The starting design was a 68-residue helical minibinder, modelled against a bacterial DinB-like domain-containing protein.

Target sequence: MIDVASALRAEVERAAVGFTRLTESEAVRDRGPGQWVKQEILGHLIDSAVNNHQRFVRAQLGNPFSGPGYDQHAWVQVQRYRERPWCELVELWVALNRHVAAVIERVPAEKLQTPCTIGDREPASLEWWMRDYVRHLRHHLEQIARE

Starting design: MEWLKKLTREELEFYLKAYDYYMDPGKAPPVESNPAMGKRIAEKLRAFGLTLANEDEIAEAIRKKLNQ

Backbone model:
Amino acid sequence: MIDVASALRAEVERAAVGFTRLTESEAVRDRGPGQWVKQEILGHLIDSAVNNHQRFVRAQLGNPFSGPGYDQHAWVQVQRYRERPWCELVELWVALNRHVAAVIERVPAEKLQTPCTIGDREPASLEWWMRDYVRHLRHHLEQIARE
Amino acid sequence: MEWLKKLTREELEFYLKAYDYYMDPGKAPPVESNPAMGKRIAEKLRAFGLTLANEDEIAEAIRKKLNQ
């Protein structure tokens, strides 16, 4: 899917410019009770890239595909992203998403309608899950950009 | 919206809580797994042509109803 891969690359390139301008102190600034700091939001996007890479690959190897969800909050907690340098998280996130975009780009048209069930969620096509990946990523990029 | 009337309050709350955690797990609390309820909600919504593609619209409508 060339259009989804192009959208993902555009979002990552635009966001990376802003991320390299963000200071380490801004990245760890408290955002209120029970809210992730920007390092944790970016860490969640790294986890999302890792999990969705596997989904997009595995969904091409079987029809239908069924795979696990993951406990998003627990994943951020155990990985302790707020103890990681912001610049390291940005480099990893950019590299992972370039790889995910390459996978998305190369999905054959005949595999786009493969039914995919992720965790407890309603089944949807592989195409929908790839578009949802960009929608979810865009949502969190907006959170980082604002405060 | 006729589909709002087909869901129980418990189902509306479950859907919205699951949506909020999916979209914002750093802010929203985790939701206890309930696959049977998720399946019932999905079946009811599908009867009205609503799927995961409508997730944002469904959540907005539920939020408005629960705030009344």

The binder's second helix and the following loop made one part of the interface. Its Y21 hydrogen-bonded to target D71 and the H73 backbone, Y22 to D132, the M23 backbone to H139 and H140, and D24 to Q143, while P25 nestled against W36, H44 and Q72. Farther along the binder, S33 and A42 met the target loop carrying D120 and E122, L52 lay against W128 and W129, and E55 and D56 paired with target arginines.

All structures and binding changes described here were computed from predicted interfaces, and none was measured. Each design was compared with its parent, the best design up to that point.

## Design 1: A42P

A42, in the binder's third helix, rested against target E122. With A42P, the design came out level with the parent in the prediction, and the parent was kept. Proline made the same contact, suggesting that either small side chain could serve.

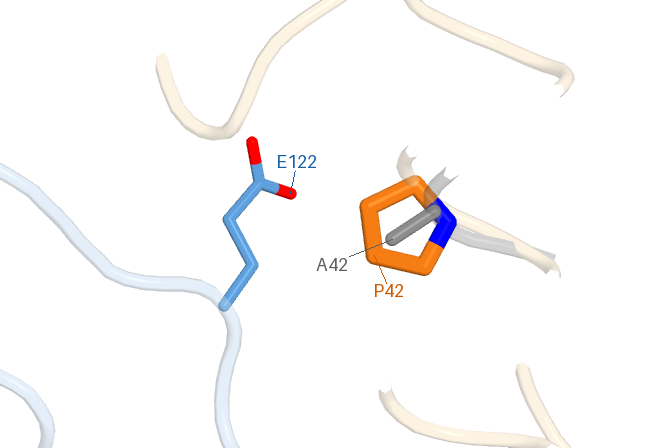
A42P beside target E122, with the old side chain gray, the new one orange and target residues blue. Throughout, dashed lines are the polar contacts of just the one model drawn; the description keeps to bonds found in a majority of the models.

## Design 2: T51D

T51D replaced a binder loop threonine that only grazed target E122. The prediction did not separate the two designs, so threonine stayed. Aspartate also just brushed E122, probably too lightly for their like charges to matter.

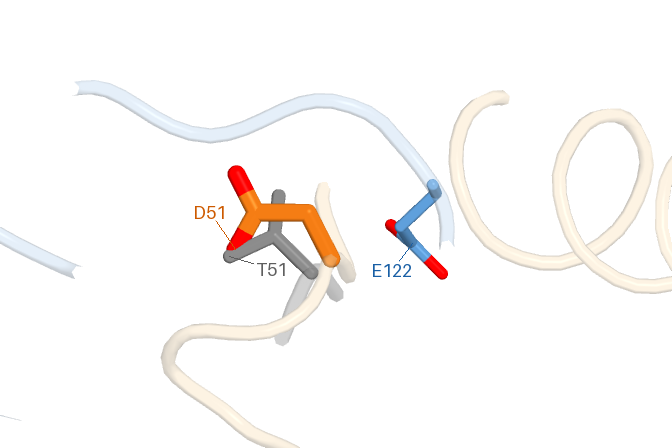
T51D with target E122.

## Design 3: Y22E, M23T and K27I

Three substitutions came together: Y22E, M23T and K27I. Binder Y22 had lain against target R121 and D132 and hydrogen-bonded to the latter. The M23 side chain had contacted R135 and H139, while K27 had skimmed G34 and Q35.

This design came out behind in the prediction and was dropped. It could not be placed reliably on the target. Glutamate may have been repelled by target D132, and threonine may have been too short to replace methionine, but the individual effects could not be separated.

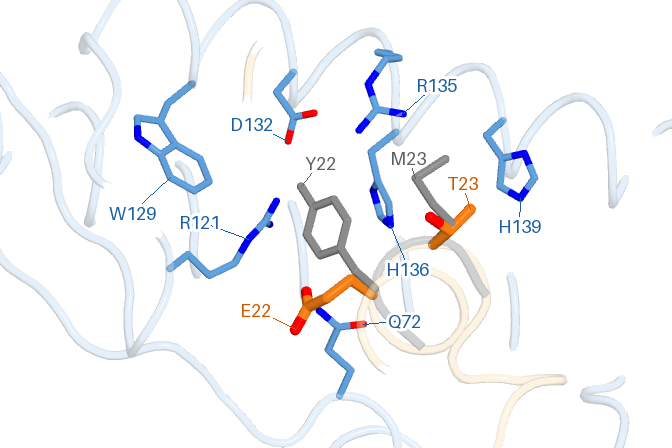
Y22E and M23T among target residues including R121, D132, R135 and H139.

## Design 4: K27T

K27T shortened the binder loop lysine that skimmed target G34 and Q35. It came out ahead in the prediction and became the parent. Threonine touched the same residues just as lightly, so the contacts did not explain the gain.

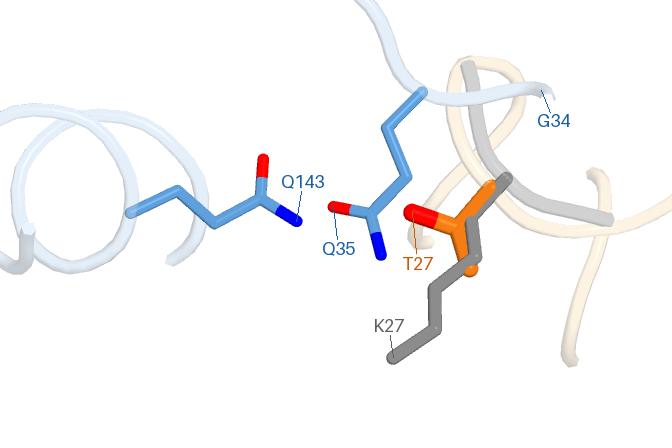
K27T near target G34, Q35 and Q143.

## Design 5: A28S

The neighboring binder residue, A28, had no lasting contact with the target. A28S left the prediction about where it was and was not retained. Serine also stayed clear of the target, and although binder T27 now leaned on target Q35, this brought no evident benefit.

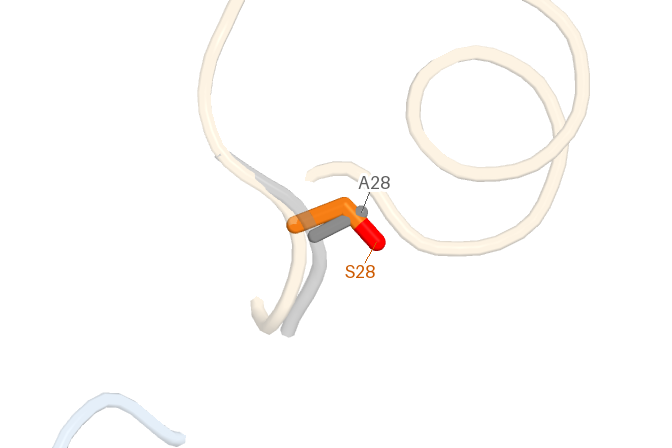
A28S, with no target residue close enough to be drawn.

## Design 6: L52A

L52A trimmed a binder loop leucine that lay against target E122, W128 and W129. In the prediction the design fell behind, and leucine was kept. Alanine reached only W128, and added contact between binder E55 and target R135 did not compensate. A methyl group probably covered too little of this largely aromatic patch.

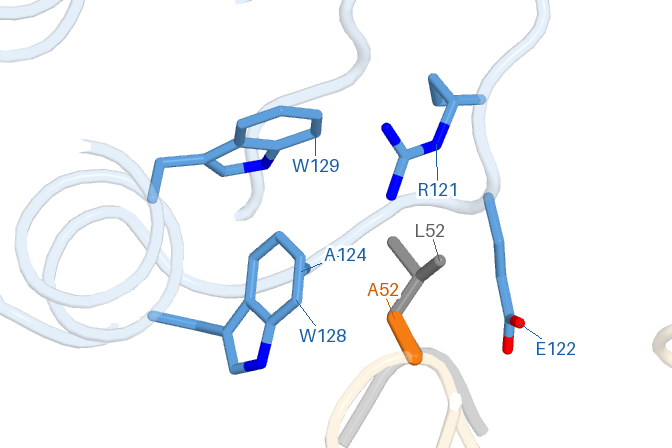
L52A with target residues including E122, W128 and W129.

## Design 7: Y22F, T27K and D56E

Y22F removed the hydroxyl from the binder tyrosine that hydrogen-bonded to target D132. T27K restored the lysine near target G34 and Q35, and D56E lengthened a fourth-helix aspartate that formed a salt bridge with target R135.

The combination came out far behind in the prediction and was discarded. No dependable binding arrangement emerged. Phenylalanine could not supply the hydrogen bond, lysine undid an earlier gain, and glutamate may have misaligned the salt bridge, but their shares remained unknown.

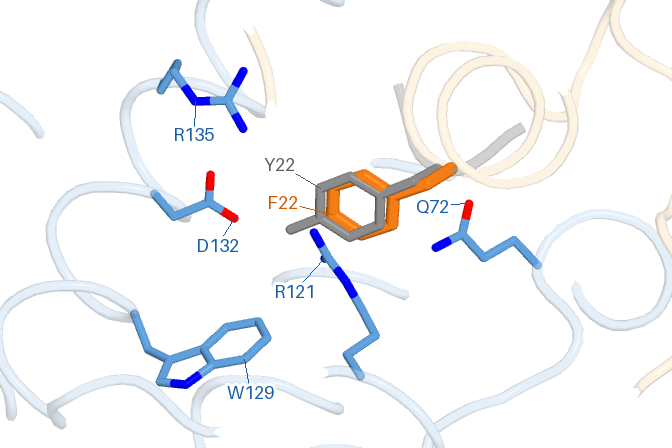
Y22F with target residues including R121, D132 and R135.

## Design 8: A53W

Binder A53, in the loop before the fourth helix, made only glancing contact with target W128. A53W moved the design ahead in the prediction and was carried forward. Tryptophan lay against target E127, W128 and R131, although binder L52 lost its contact with W129. The broad indole ring probably buried surface that alanine had left open, as it can pack against both aromatic rings and the stems of long charged side chains.

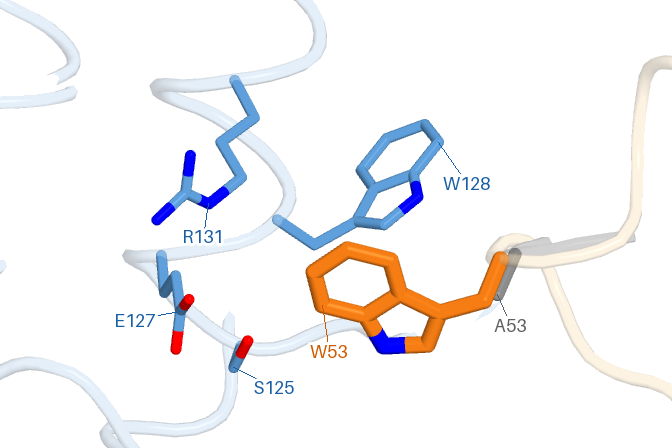
A53W with target S125, E127, W128 and R131.

## Design 9: L52R

In this parent, binder L52 contacted target E122 and W128, and its backbone hydrogen-bonded to W128. The L52R design came out behind in the prediction and was set aside.

Arginine kept those interactions, reached target W129 and hydrogen-bonded to the E122 backbone. Binder P35 and E55 also gained contact with target D120 and W128, respectively. However, the new positive charge sat close to target R121, and repulsion there may have outweighed the additions.

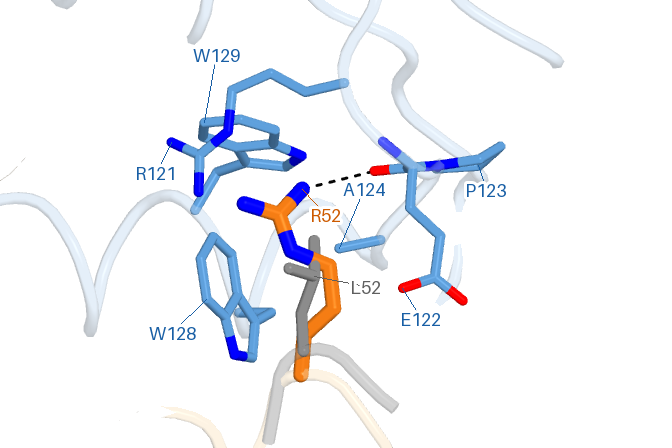
L52R with target residues including R121, E122, W128 and W129.

## Design 10: M23D, L52I and E55K

M23D replaced the binder methionine lying against target R135 and H139, and L52I altered the leucine against E122 and W128. E55K reversed the charge of a fourth-helix glutamate that formed salt bridges with target R121 and R135 while sitting near the like-charged D132.

The prediction put this design far behind, and the parent stood. Its position on the target was uncertain. Placing lysine beside arginines and losing methionine's nonpolar surface were both plausible costs, but no substitution could be singled out.

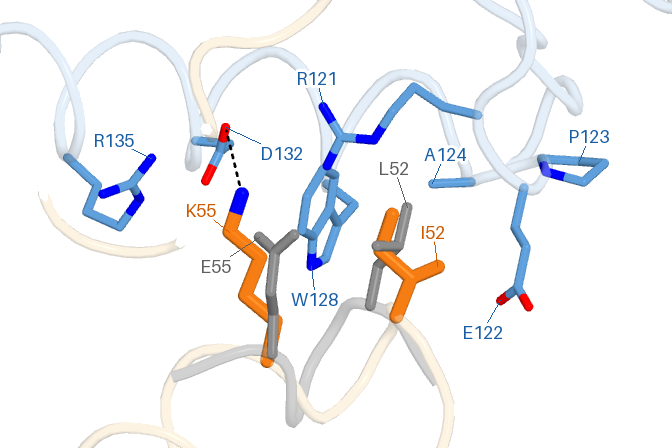
L52I and E55K with target residues including R121, E122, W128, D132 and R135.

## Design 11: E55D

E55D shortened the same binder glutamate, partner to target R121 and R135, while preserving its charge. The design came out far behind in the prediction and was not kept. It had no reliable bound structure. The shorter side chain may have held its charge near target D132 without reaching the arginines well enough to offset it.

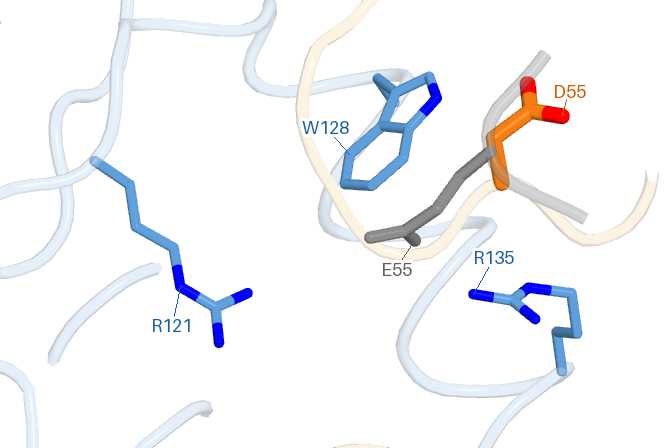
E55D with target R121, W128 and R135.

## Design 12: P25N

P25N replaced the binder loop proline nestled against target W36, H44 and Q72. Far behind the parent in the prediction, this design was abandoned. It could not be positioned with confidence. Proline offers a compact nonpolar ring and restricts the backbone, and the polar, more flexible asparagine probably reproduced neither property.

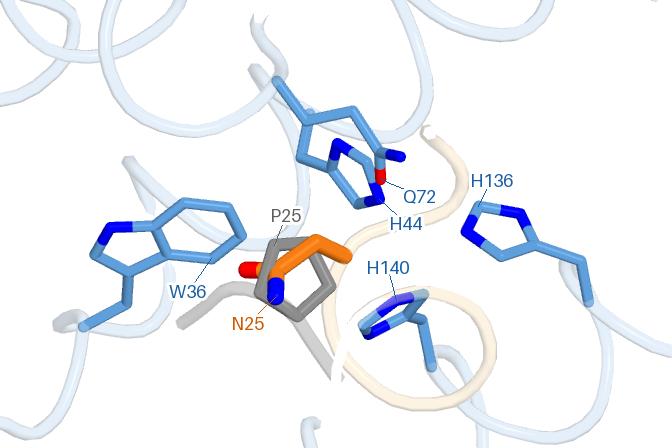
P25N laid onto the earlier design's pose, with target residues including W36, H44 and Q72.

## Design 13: L52P

L52P returned to the binder leucine against target E122 and W128. Here the prediction was essentially a tie, and leucine remained. Proline preserved both contacts and the backbone hydrogen bond to W128, and also reached A124, while binder E55 gained contact with target R135. Taken with the alanine and arginine designs, this suggested a preference for moderate bulk without positive charge.

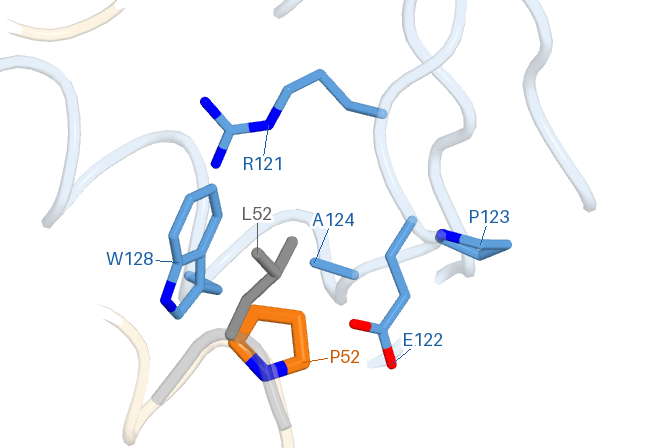
L52P with target residues including E122, A124 and W128.

## Design 14: G38H

G38H added a side chain in the binder's third helix, where glycine had made no persistent target contact. This design came out ahead in the prediction and replaced the parent.

Histidine settled against target D120, as did binder P35, and the binder's N34 backbone hydrogen-bonded to the same aspartate. Binder Y21 also gained a hydrogen bond to the target's Q72 backbone. Histidine probably filled a gap beside D120, and replacing glycine may have steadied the helix.

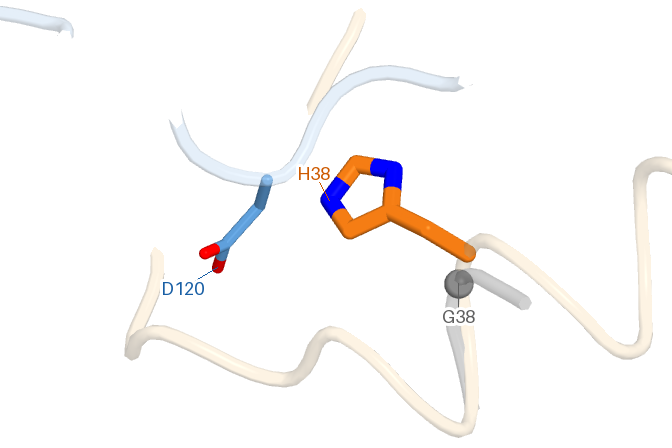
G38H beside target D120.

## Design 15: E32K, S33Q and E55M

This design combined E32K, S33Q and E55M. In the binder's loop, E32 had no regular target contact and S33 hydrogen-bonded to target D120, while E55 in the fourth helix paired with target R121 and R135. Together the substitutions came out ahead in the prediction, and all three were carried forward.

K32 brushed target D120, Q33 rested against it, and M55 lay on W128. Binder H38 now hydrogen-bonded to D120 and contacted R121, which binder Y22 no longer touched. Removing negative charge near target D120 and D132 may have helped, as may methionine's nonpolar contact, though none could be credited alone. The salt bridges at binder position 55 were evidently dispensable in this combination, so their loss alone was unlikely to explain the E55D result.

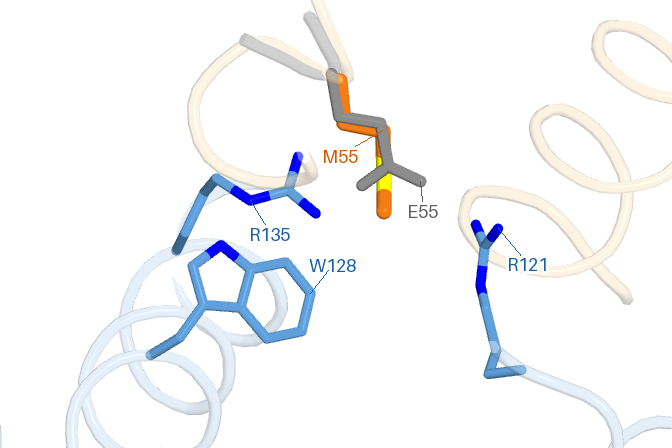
E55M with target R121, W128 and R135.

## Design 16: P25W

P25W introduced a large aromatic side chain in place of the binder proline against target W36, H44 and Q72. It came out far behind in the prediction, and proline was retained. No trustworthy complex was obtained. Tryptophan may have been too bulky and, like asparagine, lacked proline's backbone constraint.

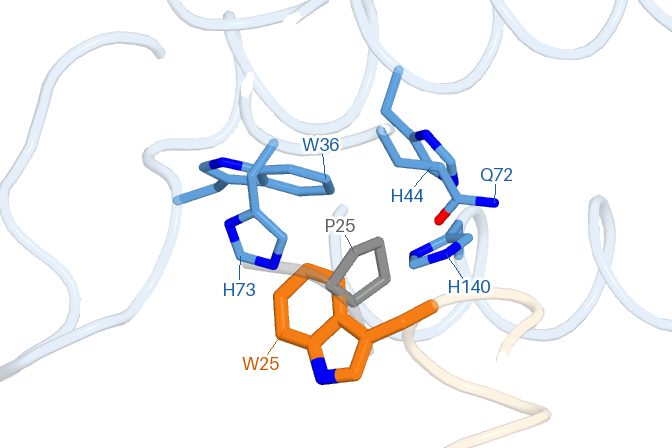
P25W with target W36, H44, Q72, H73 and H140.

## The final design and the target's preferences

Design 15 was the best overall, carrying K27T, E32K, S33Q, G38H, A53W and E55M. It came out far ahead of the starting design in the prediction, and its interface was modelled with confidence.

Final design: MEWLKKLTREELEFYLKAYDYYMDPGTAPPVKQNPAMHKRIAEKLRAFGLTLWNMDEIAEAIRKKLNQ

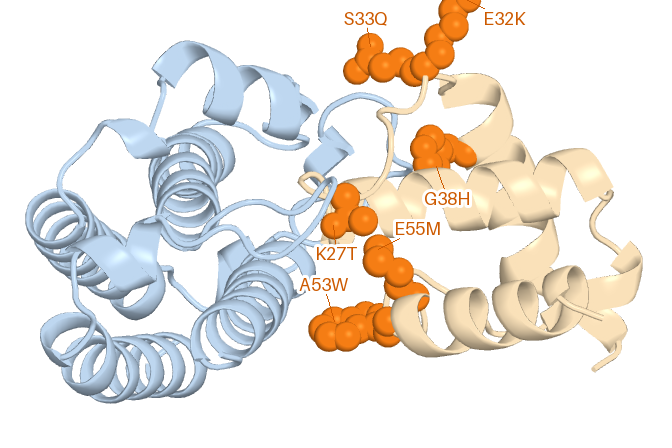
The final complex, with the target pale blue, the binder pale orange and side chains that differ from the start as orange spheres.

The predictions favored preserving binder residues 21 to 25, especially the compact proline against target W36, H44 and Q72. Tyrosines at 21 and 22 supplied hydrogen bonds to target D71 and D132, M23 covered R135 and H139, and D24 bonded to H139 and Q143. Binder D56 kept its salt bridge to target R135. Of these positions, only 25 was varied alone, so the needs of the others were less certain.

Around target W128, the predictions favored nonpolar cover from the binder: leucine or proline at 52, tryptophan at 53 and, within a combination, methionine at 55. Target D120 was well served by histidine at binder position 38, accompanied by K32 and Q33. Threonine was preferred to lysine at 27, for no evident reason, while the substitutions tried at 28, 42 and 51 mattered little.

The predictions argued against asparagine or tryptophan at binder position 25, alanine or arginine at 52, and aspartate at 55. More tentatively, they discouraged charges placed beside like charges on the target, even where the substitution added contacts.